# Point mutations in a minibinder directed at MraZ

The target is MraZ from Cardiobacteriaceae, a bacterial transcriptional regulator; the sequence used may represent a single domain. The binding site consists largely of its C-terminal helices and loops, together with nearby strands. The binder has 87 residues and four helices. All structures and outcomes described here were determined computationally, not measured by experiment.

Target sequence: MFRGIYHITLDTKGRLSVPAKVRAQFEAESAGGLILTAELEGQLLLYTLPEWEKVEEKLVNLPSFDPQIRRLKRLYMGNAAECELDSTGRILIPPPLRQRVGLDKKVVLSGMGNKFELWAQEAWDAINVQDADELRADGLDLTGALETLAL

Starting binder sequence: SKEEMKEELALIIANGDSFVKDALAGKAKEPESRSYLMYVLVKAKKLAKKNPEVKRLLEKLVKAKDKEEALKILIEILDVLRKEKNQ

In the starting complex, binder helices 2, 3 and 4 cover a hydrophobic surface formed by the target's L135, L140, L142, L146 and L149. The binder's R34 and K46 form salt bridges with target E147 and E134, respectively.

Mutations always refer to the binder. Each candidate is made from the best design so far and compared with it.

## 1. N15Y

With N15Y, the candidate ranks better than the starting design. The asparagine, in helix 1, has no consistent contact with the target. Tyrosine lies against target R3, G4 and I5 and hydrogen-bonds to the backbone of G4 and G111. Glycines leave the main chain accessible, which probably suits a flat ring carrying a hydroxyl group. The mutation is carried forward.

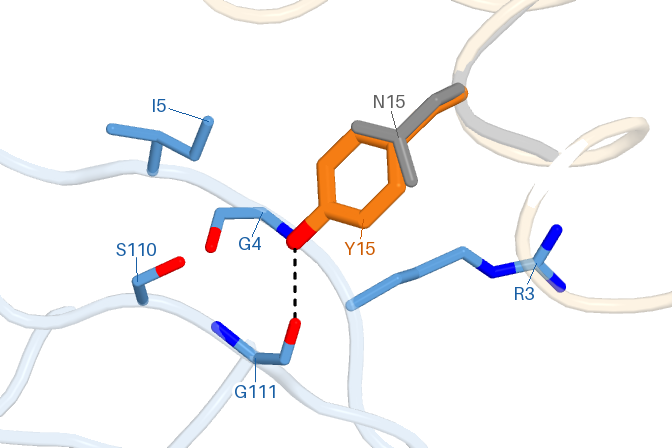
N15Y near target R3, G4, I5 and G111, with the old binder overlaid on the new pose; in the close-ups, the old side chain is gray, the new one orange and target residues blue. Each close-up shows one of several predicted models, with close polar atoms joined by dashes; some don't hold up in repeat predictions, and the text doesn't count them.

## 2. S18D

S18D is predicted to improve binding greatly. Serine at this helix 1 position makes no lasting contact, whereas aspartate rests against target R3 and forms a salt bridge with it. Placing a carboxylate beside the positively charged guanidinium group is the likely source of the gain. The best design so far now carries N15Y/S18D.

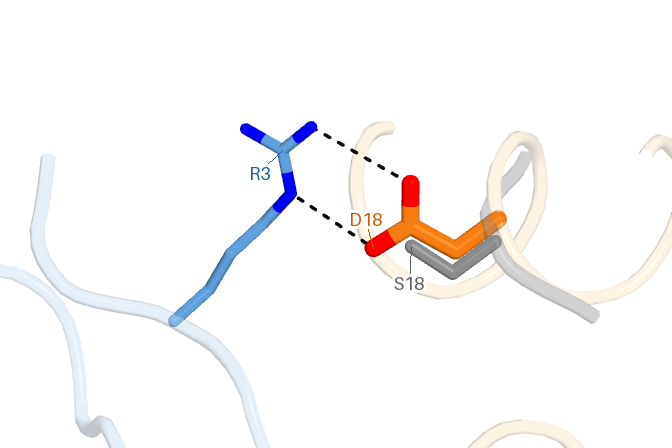
S18D beside target R3.

## 3. Y15Q

Y15Q makes the modelled interaction much weaker. Glutamine only grazes target G111, giving up the tyrosine's packing against R3, G4 and I5 and its hydrogen bonds to the backbone. Although an amide can form hydrogen bonds, this flexible side chain apparently cannot substitute for the broad, rigid ring. Y15 stays.

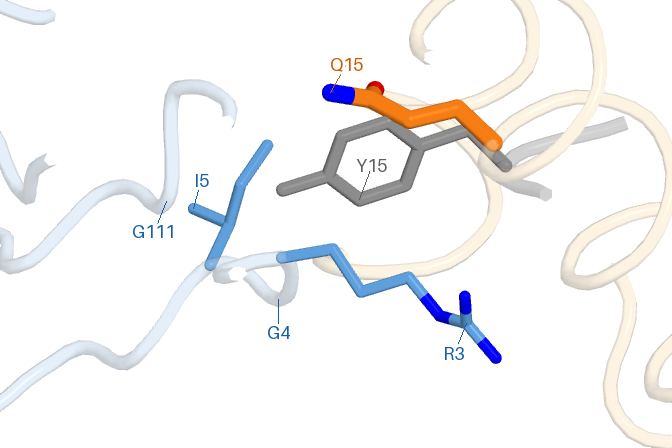
Y15Q with target R3, G4, I5 and G111.

## 4. L11N

The L11N candidate ranks far worse. In the best design so far, this helix 1 leucine sits against target M1, M112 and G113; asparagine makes only marginal contact with them. The methionines offer a nonpolar surface, for which a polar amide is probably a poor partner despite its similar size. Leucine is retained.

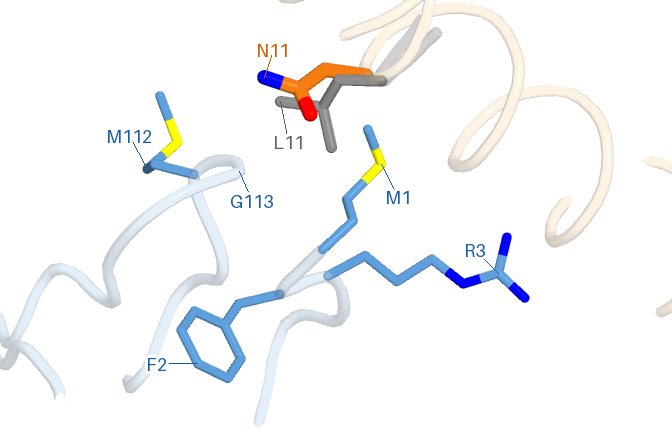
L11N among target M1, M112 and G113.

## 5. K45Y

K45Y is expected to reduce affinity sharply. From helix 2, the lysine lies along target L140 and L142 and hydrogen-bonds to the backbone of E134, L135, A137 and L140. This resembles an ammonium group capping the carbonyls at the end of a helix, a role tyrosine cannot reproduce.

Tyrosine contacts target E134, L135, D138 and L140 and hydrogen-bonds to D138, but the backbone bonds disappear. The binder's M38 also loses contact with target D131 and L135, and its V42 with L135, suggesting that the ring disturbs the surrounding fit. The mutation is discarded.

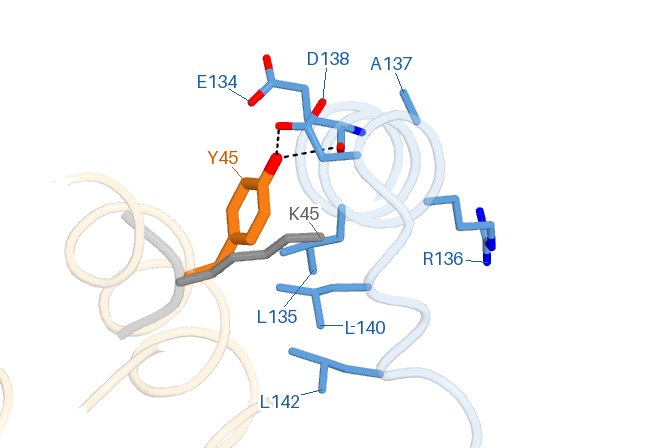
K45Y with target E134, L135, A137, D138, L140 and L142.

## 6. E4Y

E4Y is predicted to be harmless, with no clear benefit. The glutamate in helix 1 only brushes the target's K58, and tyrosine finds no regular partner. The position seems too peripheral for either the charge or the ring to matter. The best design so far keeps E4.

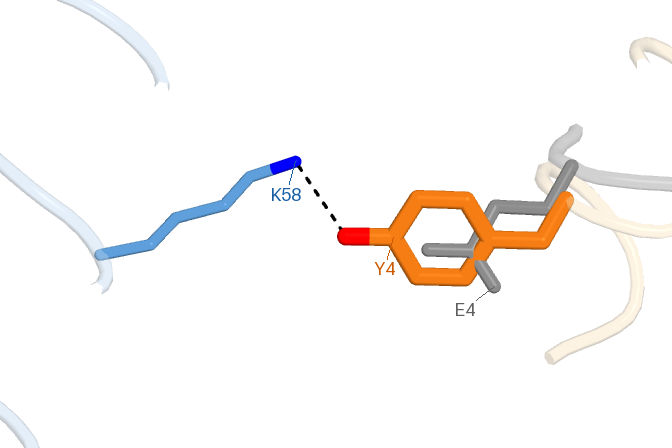
E4Y near the target's K58.

## 7. E32I

With E32I, the candidate ranks far worse. The glutamate, early in helix 2, has only faint contact with target I5 and H7, yet the isoleucine variant cannot be placed reliably on the target. Such light contacts do not explain the result. One possibility is that a branched hydrophobic residue unsettles the start of the helix, where acidic residues are often favorable. E32 remains.

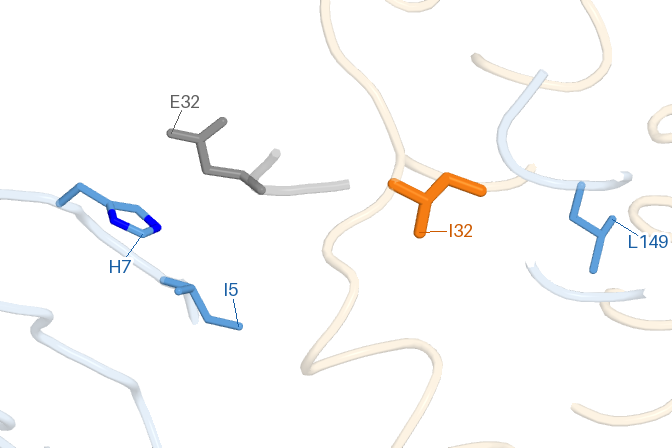
E32I near target I5, H7 and L149, with the variant overlaid on the earlier design's pose.

## 8. Y15N

Y15N, which restores the original residue while keeping D18, is predicted to be very harmful. Asparagine scarcely reaches target I5, and the tyrosine's packing and backbone hydrogen bonds are gone. The binder's D18 also stops packing against target R3, while a new contact between binder K45 and target L135 fails to compensate. D18 evidently does not make the tyrosine redundant, and the ring may help hold it in place. Y15 is kept.

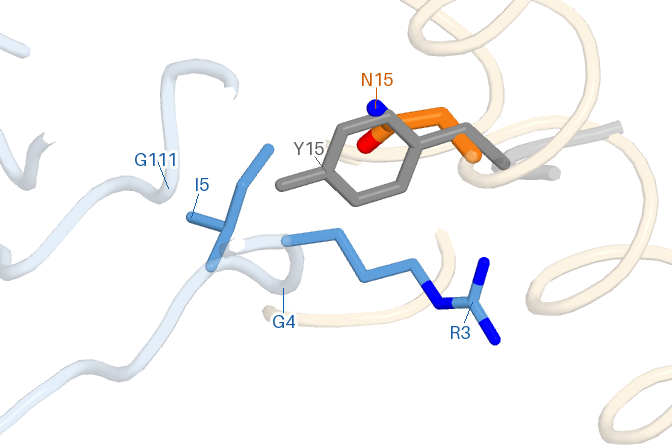
Y15N with target R3, G4, I5 and G111.

## 9. A14I

A14I is predicted to impair binding severely. The alanine in helix 1 sits against target R3. Isoleucine keeps that contact and adds one with M1, but the binder's D18 no longer packs against R3. The larger side chain may crowd the arginine, so that the extra hydrophobic contact comes at the expense of a more useful arrangement. Alanine is retained.

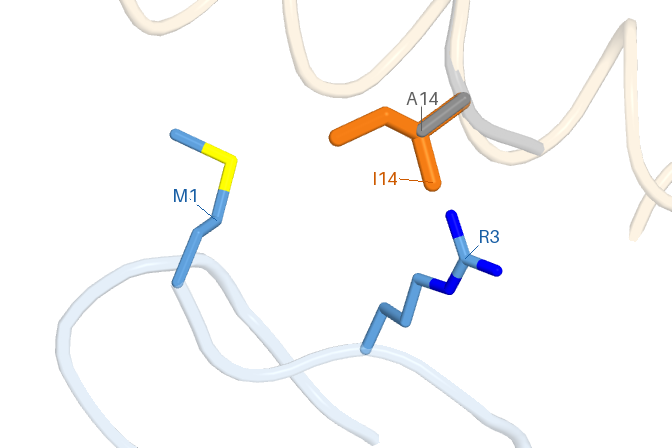
A14I beside target M1 and R3.

## 10. L58Y

The modelled interaction gets much weaker with L58Y. This helix 3 leucine nestles against target L140 and L142. Tyrosine keeps L140 but trades L142 for D138, to which it hydrogen-bonds.

Neighboring contacts change as well. Binder K45 gains packing and a salt bridge with target D138, and binder V62 reaches G139. However, K45 loses its hydrogen bond to the target's L135 backbone, and binder M38 and V42 lose contact with L146 and L135, respectively. The new polar contacts seem a poor exchange for the original fit, and the mutation is dropped.

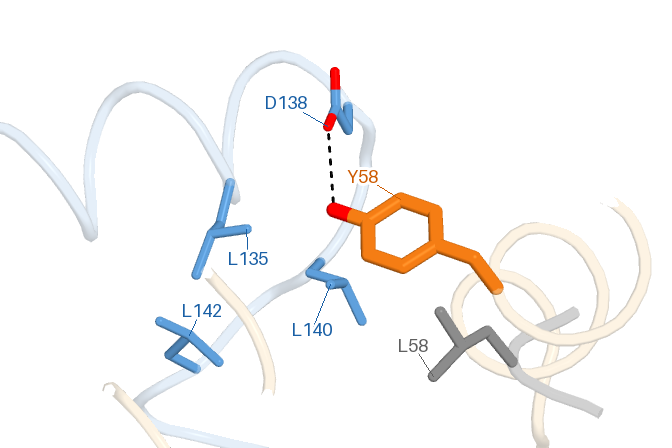
L58Y with target L135, D138, L140 and L142.

## 11. Y36K

The Y36K candidate ranks about the same as the best design so far. The tyrosine in helix 2 leans on target I5, which lysine hardly reaches. That contact therefore appears to contribute little, perhaps because binder Y15 also covers I5. The mutation is not adopted.

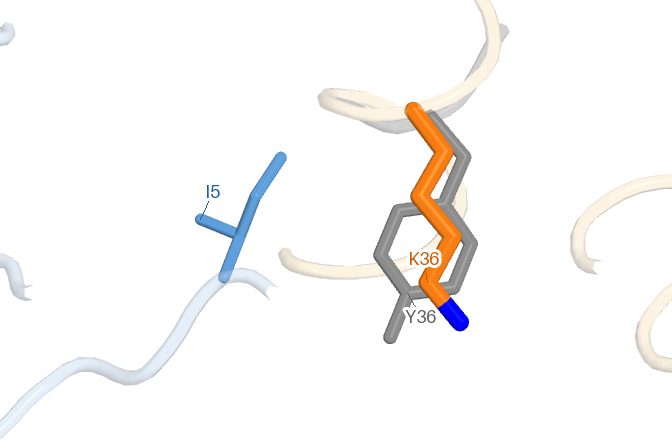
Y36K next to target I5.

## 12. Y15H

Y15H is expected to reduce affinity. Histidine preserves the packing against target R3 and the hydrogen bond to the G4 backbone, and binder L11 gains a contact with R3. It loses the packing against G4 and I5 and the bond to G111. The penalty is milder than with glutamine or asparagine, consistent with a smaller aromatic ring doing part of the tyrosine's job. Y15 stays.

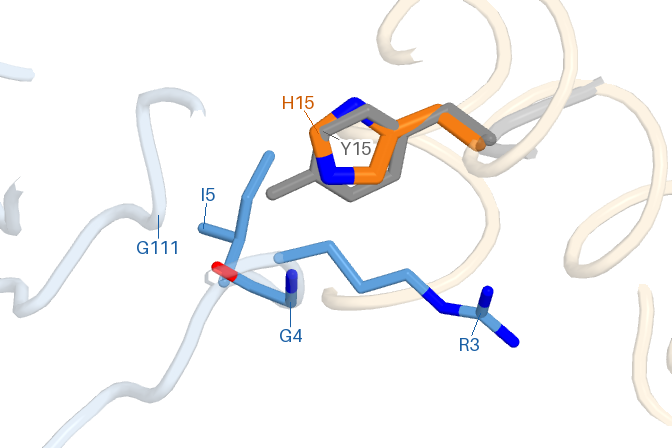
Y15H with target R3, G4, I5 and G111.

## 13. A14V

With A14V, the candidate ranks worse. Like isoleucine, valine adds target M1 to the alanine's contact with R3, but here binder D18 keeps its packing and the penalty is smaller. The contacts alone do not account for the decline. Crowding that increases with side-chain size would fit both results, as might the lower helix propensity of β-branched residues. A14 remains.

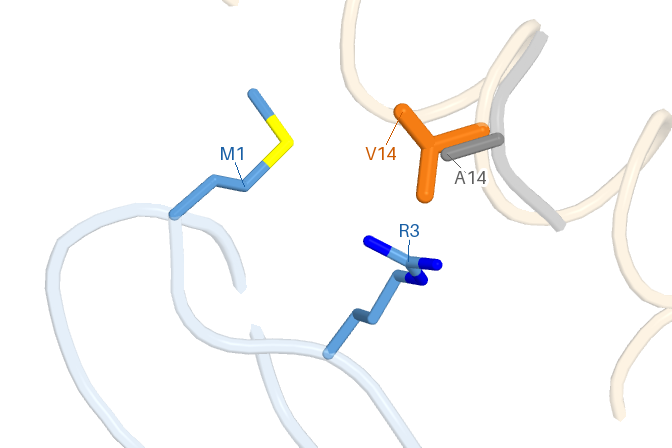
A14V beside target M1 and R3.

## 14. S35E

S35E is predicted to improve binding. The serine in helix 2 contacts only target I5. Glutamate keeps this contact, extends to H7 and W124, and hydrogen-bonds to both. Its greater length plausibly brings the carboxylate within reach of the NH groups in the histidine and tryptophan rings. The best design so far becomes N15Y/S18D/S35E.

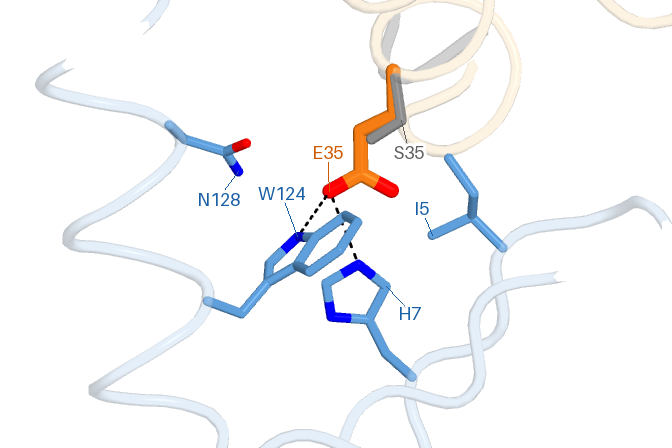
S35E with target I5, H7, W124 and N128.

## 15. P31I

The P31I candidate ranks far worse. The proline has no persistent contact with the target, but its replacement leaves the binder without a dependable bound pose. No lost contact of the proline can explain this. Its rigid ring may help start helix 2 and organize the preceding loop. Proline is retained.

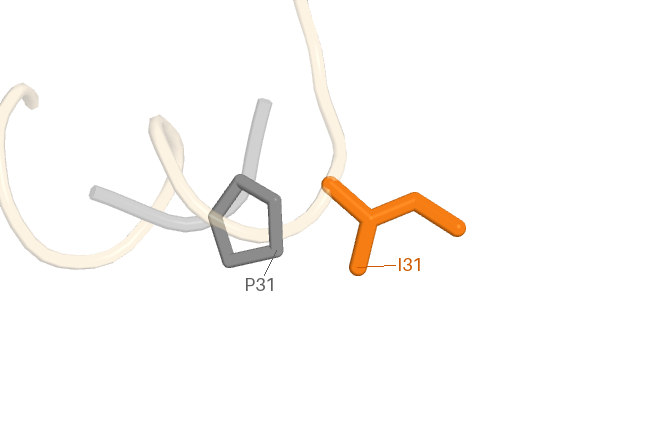
P31I overlaid on the earlier design's pose, with no target residue near enough to be drawn.

## 16. A14G

A14G leaves the modelled interaction essentially unchanged. The alanine's packing against target R3 gives way to a hydrogen bond from the glycine backbone to that residue. Binder L11 gains contact with R3, while D18 loses its packing there and V62 loses target L140.

These changes may offset one another. Since D18's packing is lost here without a penalty, its loss is unlikely to explain the isoleucine result alone; excess bulk fits the series better. The best design so far keeps alanine.

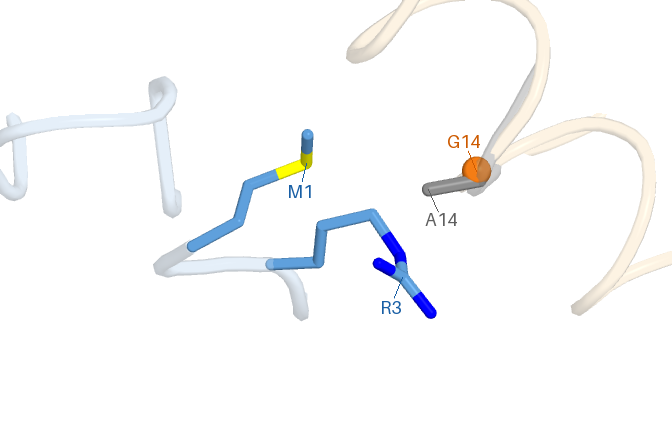
A14G beside target M1 and R3.

## 17. V62A

V62A is predicted to be roughly neutral. The valine in helix 3 contacts target L140 and L142, whereas alanine only skims L140, D141 and L142. Binder K67 also loses its packing against target L151. These contacts seem dispensable, possibly because binder K45 and L58 also cover L140 and L142. The mutation is not carried forward.

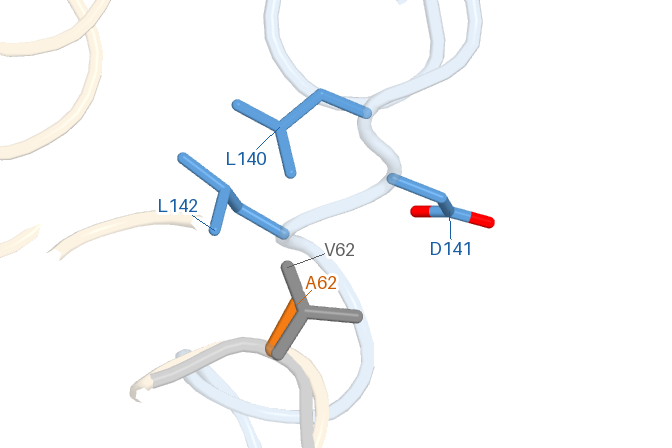
V62A with target L140, D141 and L142.

## The final design and what the target favors

The best design overall is N15Y/S18D/S35E. It ranks far better than the starting design, and its interface is predicted with confidence.

Final binder sequence: SKEEMKEELALIIAYGDDFVKDALAGKAKEPESREYLMYVLVKAKKLAKKNPEVKRLLEKLVKAKDKEEALKILIEILDVLRKEKNQ

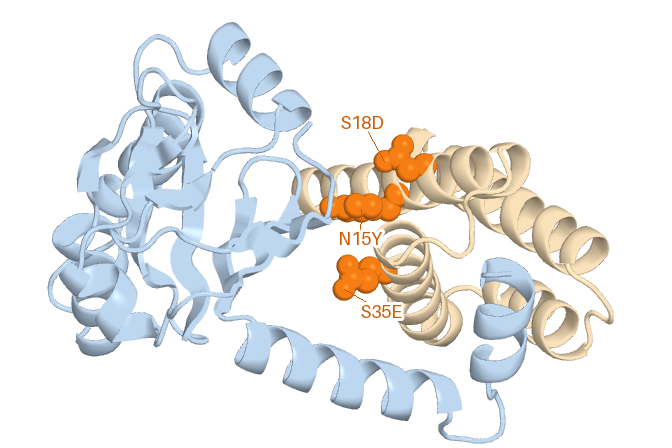
The final complex, with the target in pale blue, the binder in pale orange and the side chains that differ from the start as orange spheres.

Around the target's N terminus, the predictions favor tyrosine at binder position 15 to cover R3, G4 and I5 and bond to exposed backbone, and aspartate at 18 to pair with R3. They also favor a nonpolar leucine at 11 against M1 and M112, a small residue at 14, and glutamate at 35 to reach H7 and W124.

In the target's C-terminal region, they favor lysine at binder position 45 for the backbone of E134, L135, A137 and L140, and leucine at 58 against L140 and L142. Binder L37, M38, L41, V42, A70 and L71 supply further hydrophobic packing, and R34 and K46 provide salt bridges, although none of these was varied. Positions 4, 36 and 62 tolerate the substitutions tried.

The predictions argue against amides at binder positions 11 and 15, branched bulk at 14, and tyrosine at 45 or 58, even when it adds a hydrogen bond. They also favor preserving the binder's P31 and E32, where isoleucine is predicted to be very harmful although the original residues have little or no contact with the target.